Mutating a nanobody against an AraC/XylS-type domain protein

The target is the HTH araC/xylS-type domain-containing protein from Opitutae bacterium.

Target sequence: MVGIIGTVRPYGDGELKWERDDEIGRAVSFIRKNFRKELAIADLIKVSRLNHRKLHRGFVELFGVAPMQFITRTRIEAACDDLLTTSKKLSDIAKENGFYDQSSFTQHFRRQMGITPLKYRKQKGFNYLNYFI

Starting nanobody, numbered sequentially along its chain: QVQLQESGGGLVQAGGSLRLSCAASRSTKFLWRMNWYRQPPGMQRELVATINFLGRTNYADSVKGRFTISRDRARNTVYLQMNSLKPEDTGVYYCNAERLKPGGGGLEDYWGQGTQVTVSS

Modelled complex:
């Protein structure tokens, strides 16, 4: 395989788009646009036109997680972006990514990642200050 | 278990371009963050570019505007398009895949073997 994907660019406006064009794809797209705000399963049911059972089954089959877990993981992934690319305080990252406070953020992050947000930043991030010395 | 294989490295003149590929042995199209790291000669490994499972990308300041990370979900492959290459871009480039375990309980973290990029003046 020559490894060429040809400059397939998700989109030029910086918005992330999900590639599926079906009921689950609509739910994922809605989560991607709104995860920083409060979200309820009812919102996903509405936009997907699936009932709760079909929505749950679809997420588990495709992603291996329930819809609310997917929302939490989306928030964690966005927080990882901030941890990797900025020096923002953990409290700011938490609130900006839809967590109630830093304590809740750290608890969810540790549960999902197995390490603290600070440790993730130090081990995985752009080591901006250290690498330029 | 995921195995990652980088390819596309080589020798190139300053100002040239290379495209690195990272093929995964199984599906990484969902719930995976994919990263490119590089290790310059005699230096520590540094994060170059990242693409999260939703497709958001981020870059080290030293490569912004010159490098582009992208993903082909159907082929389970991640790319690093490197343009306007400079001698300081010389190093071993590593692909790294991260996934939050289904059901929680930790991070799956996998590394490729690396591919050499050499930029001559």
């Amino acid at each position: 395989m020559v490894g060429i994907i040809g400059t397939v660019r998700p989109y030029g406006d910086g918005e992330l788009k999900w590639e599926r064009d079906d009921e689950i794809g609509r739910a994922v797209s809605f989560i991607r646009k709104n995860f920083r705000k409060e979200l309820a399963i009812a919102d996903l049911i509405k936009v997907s036109r699936l009932n709760h059972r079909k929505l749950h089954r679809g997420f588990v089959e495709l992603f291996g997680v329930a819809p609310m877990q997917f929302i939490t993981r989306t928030r964690i992934e966005a927080a990882c972006d901030d941890l990797l690319t900025t020096s923002k305080k953990l409290s700011d990252i938490a609130k900006e990514n839809g967590f109630y406070d830093q304590s809740s953020f750290t608890q969810h992050f540790r549960r999902q990642m197995g390490i603290t947000p600070l440790k993730y930043r130090k081990q995985k991030g752009f080591n901006y200050l250290n690498y330029f010395i | 278990q995921v195995q990652l294989q980088e390819s596309g490295g080589g020798l190139v003149q300053a100002g040239g371009s290379l495209r690195l590929s990272c093929a995964a042995s199984r599906s990484t199209k969902f719930l995976w963050r994919m990263n490119w790291y590089r290790q310059p000669p005699g230096m520590q490994r540094e994060l170059v570019a990242t693409i999260n499972f939703l497709g958001r990308t981020n870059y080290a300041d030293s490569v912004k505007g010159r490098f582009t990370i992208s993903r082909d979900r159907a082929r389970n492959t991640v790319y690093l398009q490197m343009n306007s290459l400079k001698p300081e871009d010389t190093g071993v480039y590593y692909c790294n895949a991260e996934r939050l375990k289904p059901g929680g309980g930790g991070l799956e973290d996998y590394w490729g073997q690396g591919t050499q990029v050499t930029v001559s003046s």

Every structure and every change in binding here comes from computation, not measurement.

Step 1. Hypothetically, would W32F in CDR1 make the starting nanobody worse at binding the target or better?

Prediction: Better. The tryptophan has no lasting contact with the target, whereas phenylalanine, in a shifted pose, settles against target R73, I76, E77, C80 and M113. The smaller ring probably fits a hydrophobic recess between these helical residues that the bulkier indole cannot use. The W32F design becomes the baseline for what follows.

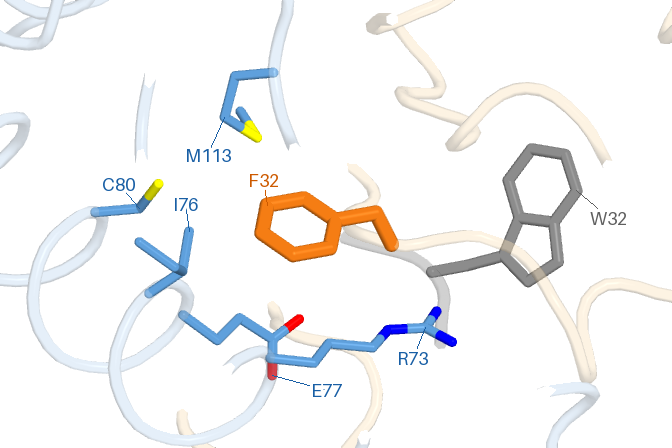
W32F beside target R73, I76, E77, C80 and M113, with the old side chain gray, the new one orange and target residues blue. Dashes in these pictures mark polar contacts in a single prediction; the description keeps to bonds found in a majority of the models.

Step 2. If we introduce L31F in CDR1 and R56L in CDR2, should we expect the binder to improve?

Prediction: No, expect a decline. Binder position 31 gives up a faint contact with target R73. Leucine at 56 removes a positive charge near target R36 but only grazes target D81. The pose shifts, separating binder F30 from target F63 and binder L54 from target R32, which may outweigh any relief from repulsion. Neither mutation can be blamed alone, and both are dropped.

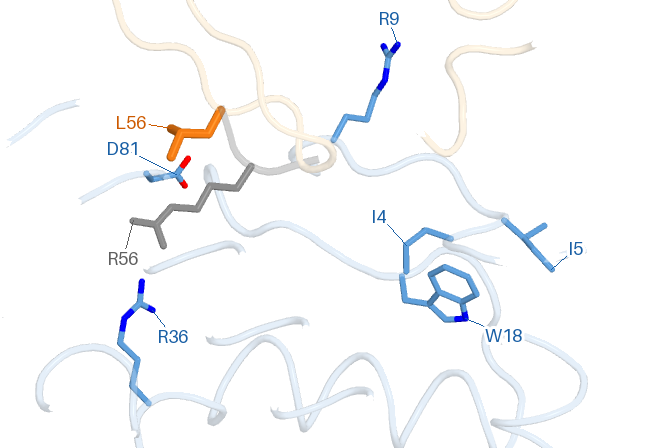
R56L with target residues including W18, R36 and D81.

Step 3. Does F53S in CDR2 leave binding unchanged?

Prediction: No, computed binding goes down sharply. In the baseline, binder F53 lies against target F70, R73 and E77, and its backbone hydrogen-bonds to E77. The serine variant cannot be placed reliably on the target. A small polar side chain presumably leaves bare the surface that the ring covers. F53 stays.

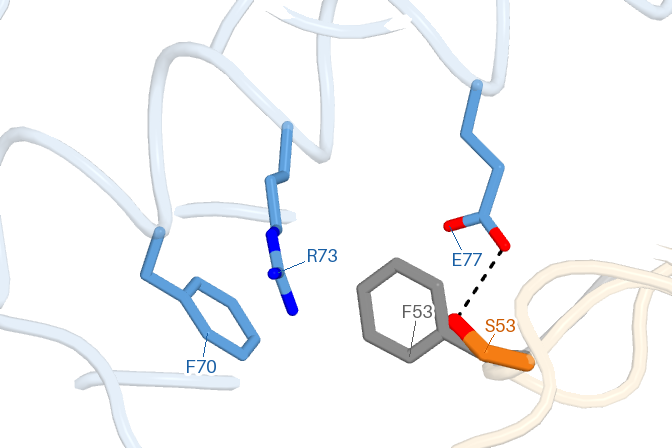
F53S with target F70, R73 and E77.

Step 4. Does F32L, together with D109F in CDR3, weaken the interaction between the binder and the target?

Prediction: Yes, it greatly weakens the modelled interaction. No trustworthy pose emerges, so only the old contacts offer clues. Leucine may fill the recess by target I76, C80 and M113 less well than a flat ring, and phenylalanine at 109 cannot keep the aspartate's salt bridge to target K124. Either or both could be responsible, and the baseline stands.

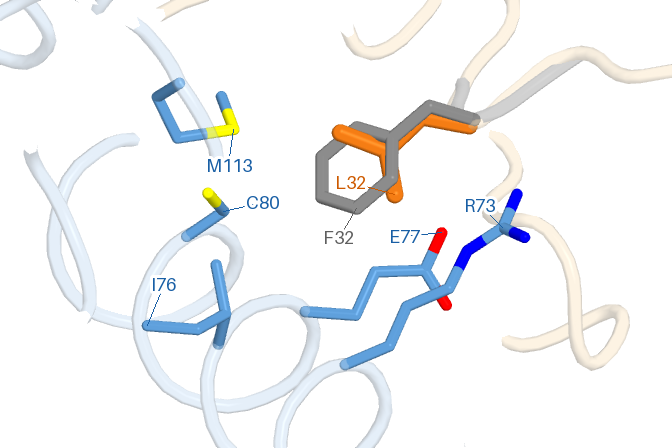
F32L laid onto the baseline pose, with target R73, I76, E77, C80 and M113.

Step 5. Would R56I and N58R in CDR2 hurt how this binder sticks to the target?

Prediction: No, they should help, actually. Binder R56 sits near the like charge of target R36, while isoleucine rests against target R32. Binder position 58 trades a contact with target T85 for salt bridges to target E77 and D81. As the pose adjusts, binder R33 switches its salt bridge from D81 to E77. Moving positive charge from a basic patch to an acidic one plausibly explains the gain, though the credit belongs to the pair. Both join the baseline.

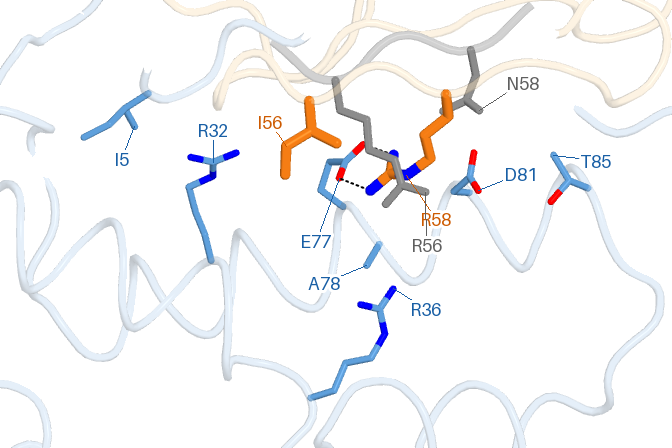
R56I and N58R with target R32, R36, E77, D81 and T85.

Step 6. Hypothetically, would L100D and G105A in CDR3 make this binder worse at binding the target or better?

Prediction: Much worse. Binder L100 leans on target R73, and aspartate instead forms a salt bridge with it and a hydrogen bond to target Q112. Binder position 105 only skims target R111 either way. The pose moves, however, and binder F32 loses target I76 and C80. The new polar bonds seem a poor exchange for that hydrophobic contact, although the alanine may also contribute. Neither is kept.

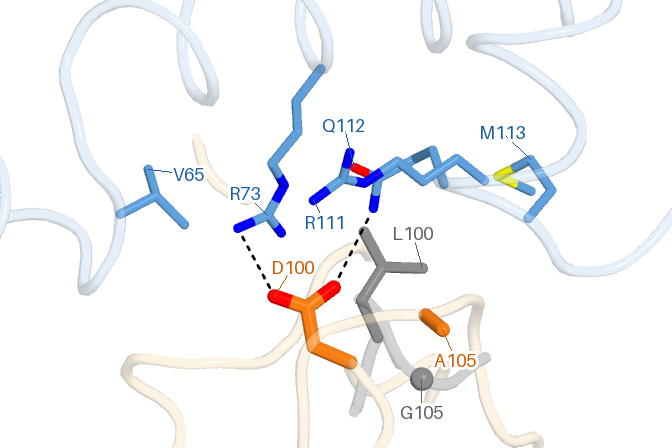
L100D and G105A with target R73, R111, Q112 and M113.

Step 7. If we introduce F32E, should we expect the binder to improve?

Prediction: No, expect a steep decline. Glutamate forms a salt bridge with target R73 but also lies near the negative charge of target E77. The ring's contacts with target I76, C80 and M113 vanish, and the binder adopts a different pose. Despite its charged neighbours, this site appears to favor a hydrophobic occupant. F32 stays.

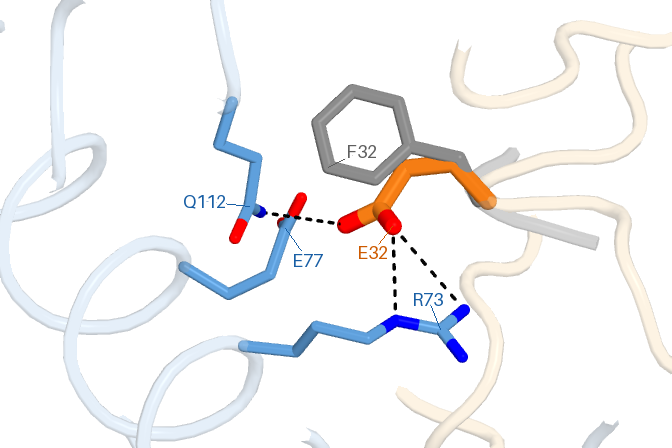
F32E with target R73, E77 and Q112, the old binder laid onto the new pose.

Step 8. Does N52S in CDR2 leave binding unchanged?

Prediction: No, expected binding falls a long way. Both asparagine and serine touch target E77 and hydrogen-bond to it, so the local contacts do not explain the result. The cause may be the accompanying shift, in which binder F32 leaves target R73 and binder R33 exchanges target E77 for D81 and L84. The baseline keeps N52.

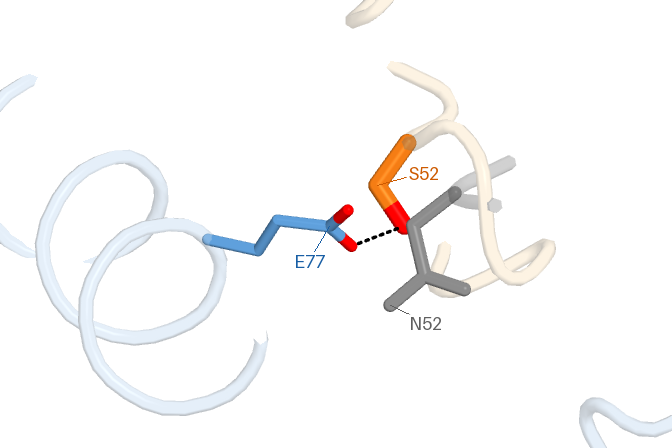
N52S beside target E77.

Step 9. Does L107A in CDR3 weaken the interaction between the binder and the target?

Prediction: Yes, the computed interaction is far weaker. Alanine keeps the leucine's backbone hydrogen bond and contact with target M113 but no longer reaches target Y120. In the shifted pose, binder R58 also loses its salt bridge to target E77. The side chain probably needs enough length to span M113 and Y120, and L107 is retained.

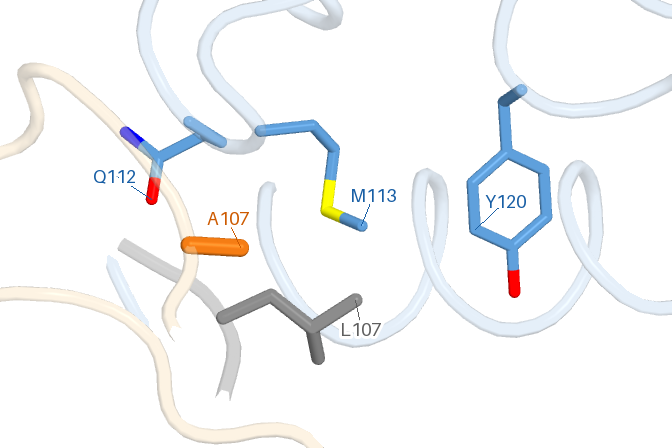
L107A with target Q112, M113 and Y120.

Step 10. Would L100K and L107I hurt how this binder sticks to the target?

Prediction: Yes, they are predicted to hurt badly. The variant has no dependable pose to inspect. Lysine would bring positive charge to where binder L100 meets target R73, and isoleucine, branching closer to the backbone, might fit target M113 and Y120 less well. These possibilities cannot be separated here, and both leucines remain.

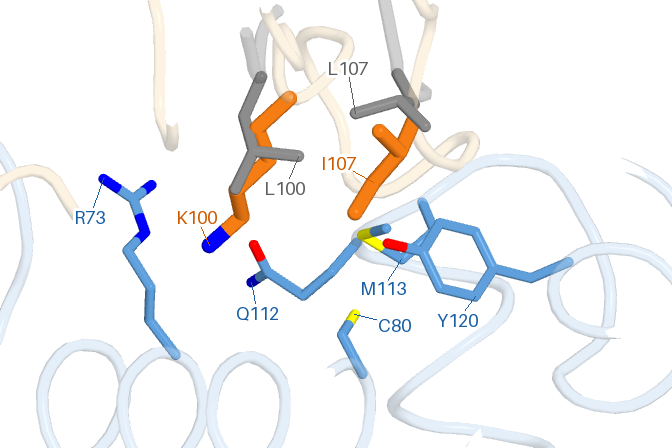
L100K and L107I laid onto the baseline pose, with target R73, M113 and Y120.

Step 11. Hypothetically, would R58N and D109S make this binder worse at binding the target or better?

Prediction: Far worse. Back as asparagine, binder position 58 returns to target T85 and gives up its salt bridges to target E77 and D81. Serine at 109 only brushes target K124, where aspartate forms a salt bridge. Binder F32 also slips off target R73, I76 and E77. The result suggests that charge pairing matters, without showing which site matters more. The baseline is unchanged.

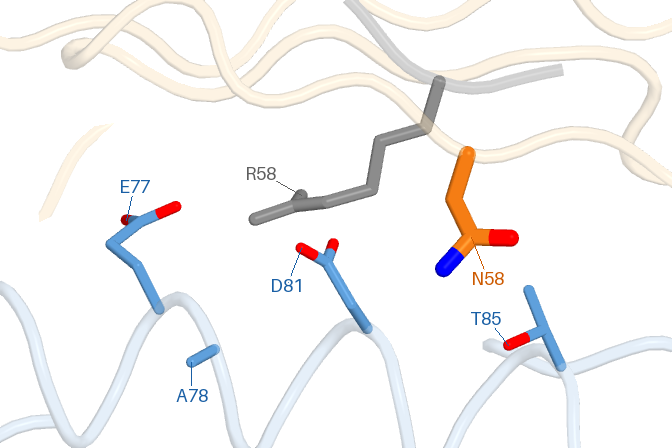
R58N with target E77, A78, D81 and T85.

Step 12. If we introduce G106N in CDR3, should we expect the binder to improve?

Prediction: No, expect a decline. Glycine lightly touches target Q112, M113 and G114, and asparagine is just as tenuous against the last two, so these contacts explain little. Glycine may allow a loop shape that asparagine disturbs. As the pose shifts, binder F32 loses target I76 and binder N52 loses its hydrogen bond to target E77. G106 stays.

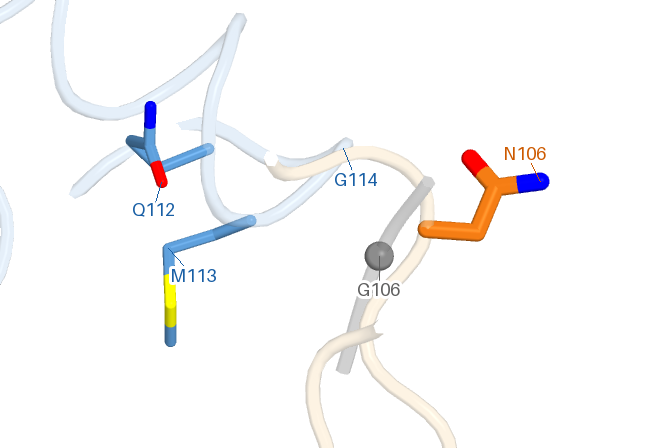
G106N with target Q112, M113 and G114.

Step 13. Does E98Y in CDR3 leave binding unchanged?

Prediction: No, modelled binding drops steeply. Binder E98 lies against target Y120 and K124, hydrogen-bonding to the first and forming a salt bridge with the second. With tyrosine, no convincing pose is found. The bulky neutral ring cannot pair with the lysine's charge and may also crowd the site. E98 is kept.

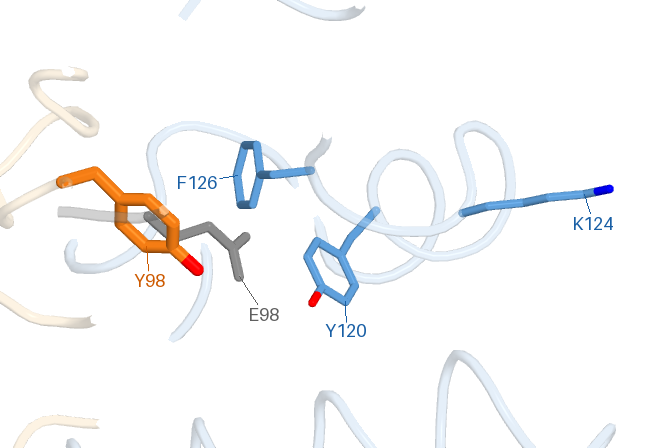
E98Y with target Y120, K124 and F126.

Step 14. Does L107M weaken the interaction between the binder and the target?

Prediction: No, the computed interaction is essentially unaffected. Methionine preserves the backbone hydrogen bond to target M113 and, like leucine, reaches both M113 and Y120. Set beside the alanine result, this supports the need for a long hydrophobic side chain. With no gain, the baseline keeps leucine.

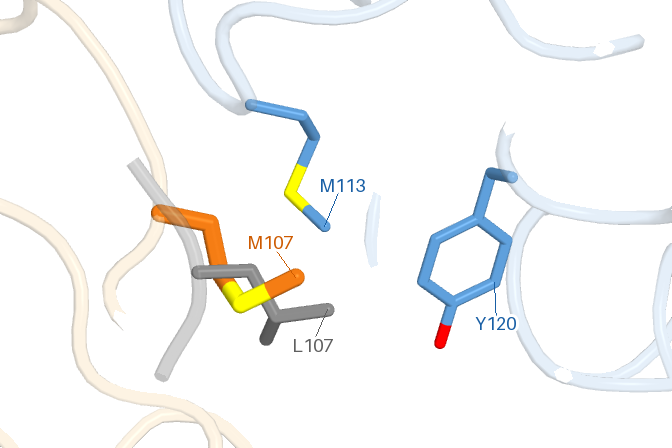
L107M with target M113 and Y120.

Step 15. Would T57F in CDR2, combined with L107M, hurt how this binder sticks to the target?

Prediction: Yes, the pair is predicted to hurt a great deal. Binder T57 has no stable target contact, whereas phenylalanine lies along target D13 to L16, with a backbone hydrogen bond to G14. Yet binder R33 loses close contact with target E77 and C80, binder R58 loses its bridge to E77, and binder M107 misses target Y120. Since L107M alone is neutral, T57F is the likelier cause, perhaps by drawing the binder away from the helices. Neither is adopted.

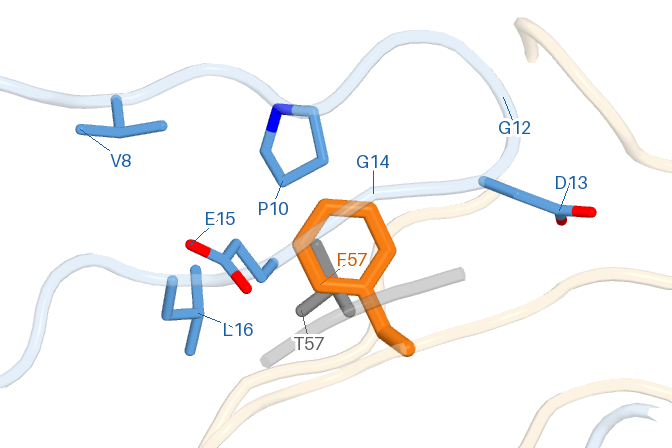
T57F with target residues including D13, G14, E15 and L16.

Step 16. Hypothetically, would I56W make this binder worse at binding the target or better?

Prediction: Much worse. Isoleucine rests on target R32, while tryptophan reaches instead to target F35, E77 and A78. The pose shifts, and binder F32 parts from target R73, I76 and C80. Making room for the large ring seems to pry a more valuable contact loose. I56 stays.

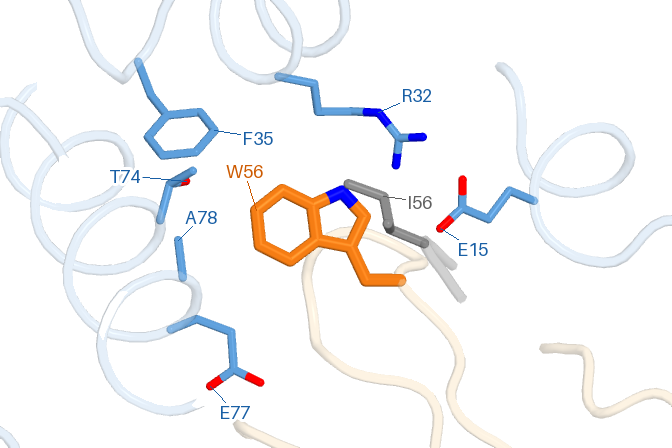
I56W with target R32, F35, E77 and A78.

Step 17. If we introduce K101P in CDR3, should we expect the binder to improve?

Prediction: Yes, improvement is expected. Lysine makes no persistent contact, and proline only grazes target R73. The gain appears next door, where binder L100 acquires a backbone hydrogen bond to R73 and a contact with target M113. Proline may hold the loop in a favorable shape, and removing a positive charge near R73 could also help. K101P enters the baseline.

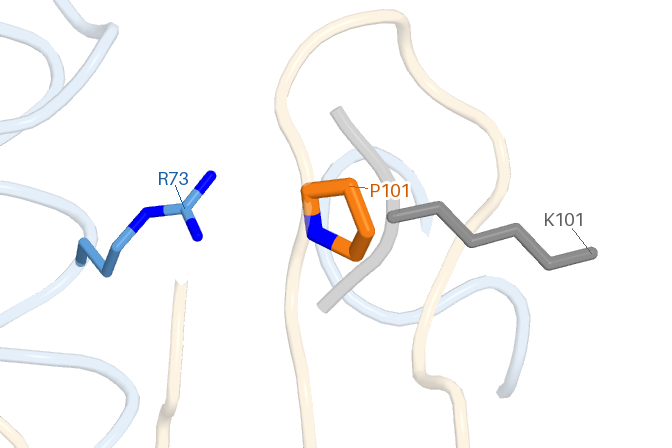
K101P beside target R73.

Step 18. Do F32N and F53M together leave binding unchanged?

Prediction: No, computed binding goes down. Asparagine at 32 loses target I76, C80 and M113 and scarcely meets R73 and E77. Methionine at 53 still covers target F70, R73 and E77, losing T74 but adding a backbone hydrogen bond to E77. The contacts point to F32N as the costlier change, although neither mutation is tested alone. Both are discarded.

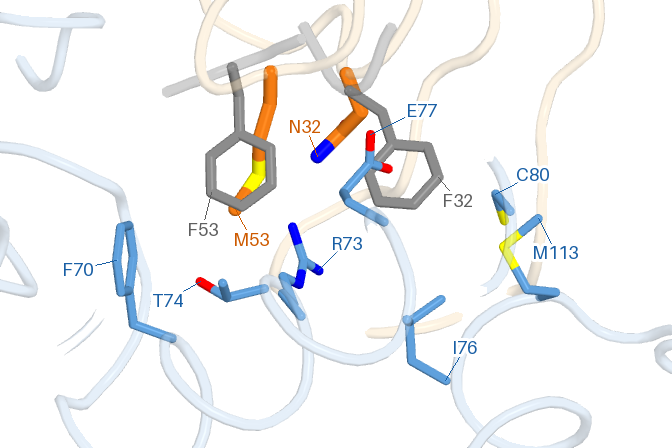
F32N and F53M with target F70, R73, T74, I76, E77, C80 and M113.

The best design overall is the baseline from step 17, carrying W32F, R56I, N58R and K101P. It is predicted to bind far better than the starting nanobody, and its interface is modelled with confidence.

Final sequence: QVQLQESGGGLVQAGGSLRLSCAASRSTKFLFRMNWYRQPPGMQRELVATINFLGITRYADSVKGRFTISRDRARNTVYLQMNSLKPEDTGVYYCNAERLPPGGGGLEDYWGQGTQVTVSS

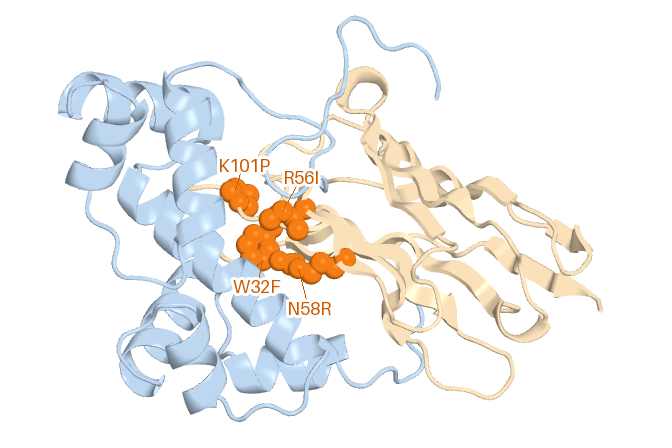
The whole final complex, with the target pale blue, the binder pale orange and the side chains that differ from the start as orange spheres.

Against this target, the predictions favor a hydrophobic core flanked by matched charges. The core has binder F32 against target I76, C80 and M113, and a large nonpolar residue at 53 against target F70 and R73. Binder L100 adds to it, as does leucine or methionine at 107, spanning target M113 and Y120. Around it, binder R33 and R58 pair with target E77 and D81, binder N52 hydrogen-bonds to E77, and binder E98 and D109 pair with target K124. Isoleucine at 56 suits the spot by target R32 when accompanied by binder R58, while proline at 101 and glycine at 106 appear to support the shape of CDR3.

The predictions disfavor small or charged replacements in the core, tryptophan at 32 or 56, and removal of the paired charges. They also warn against new contacts that come at the cost of dislodging binder F32 or the arginines facing target E77.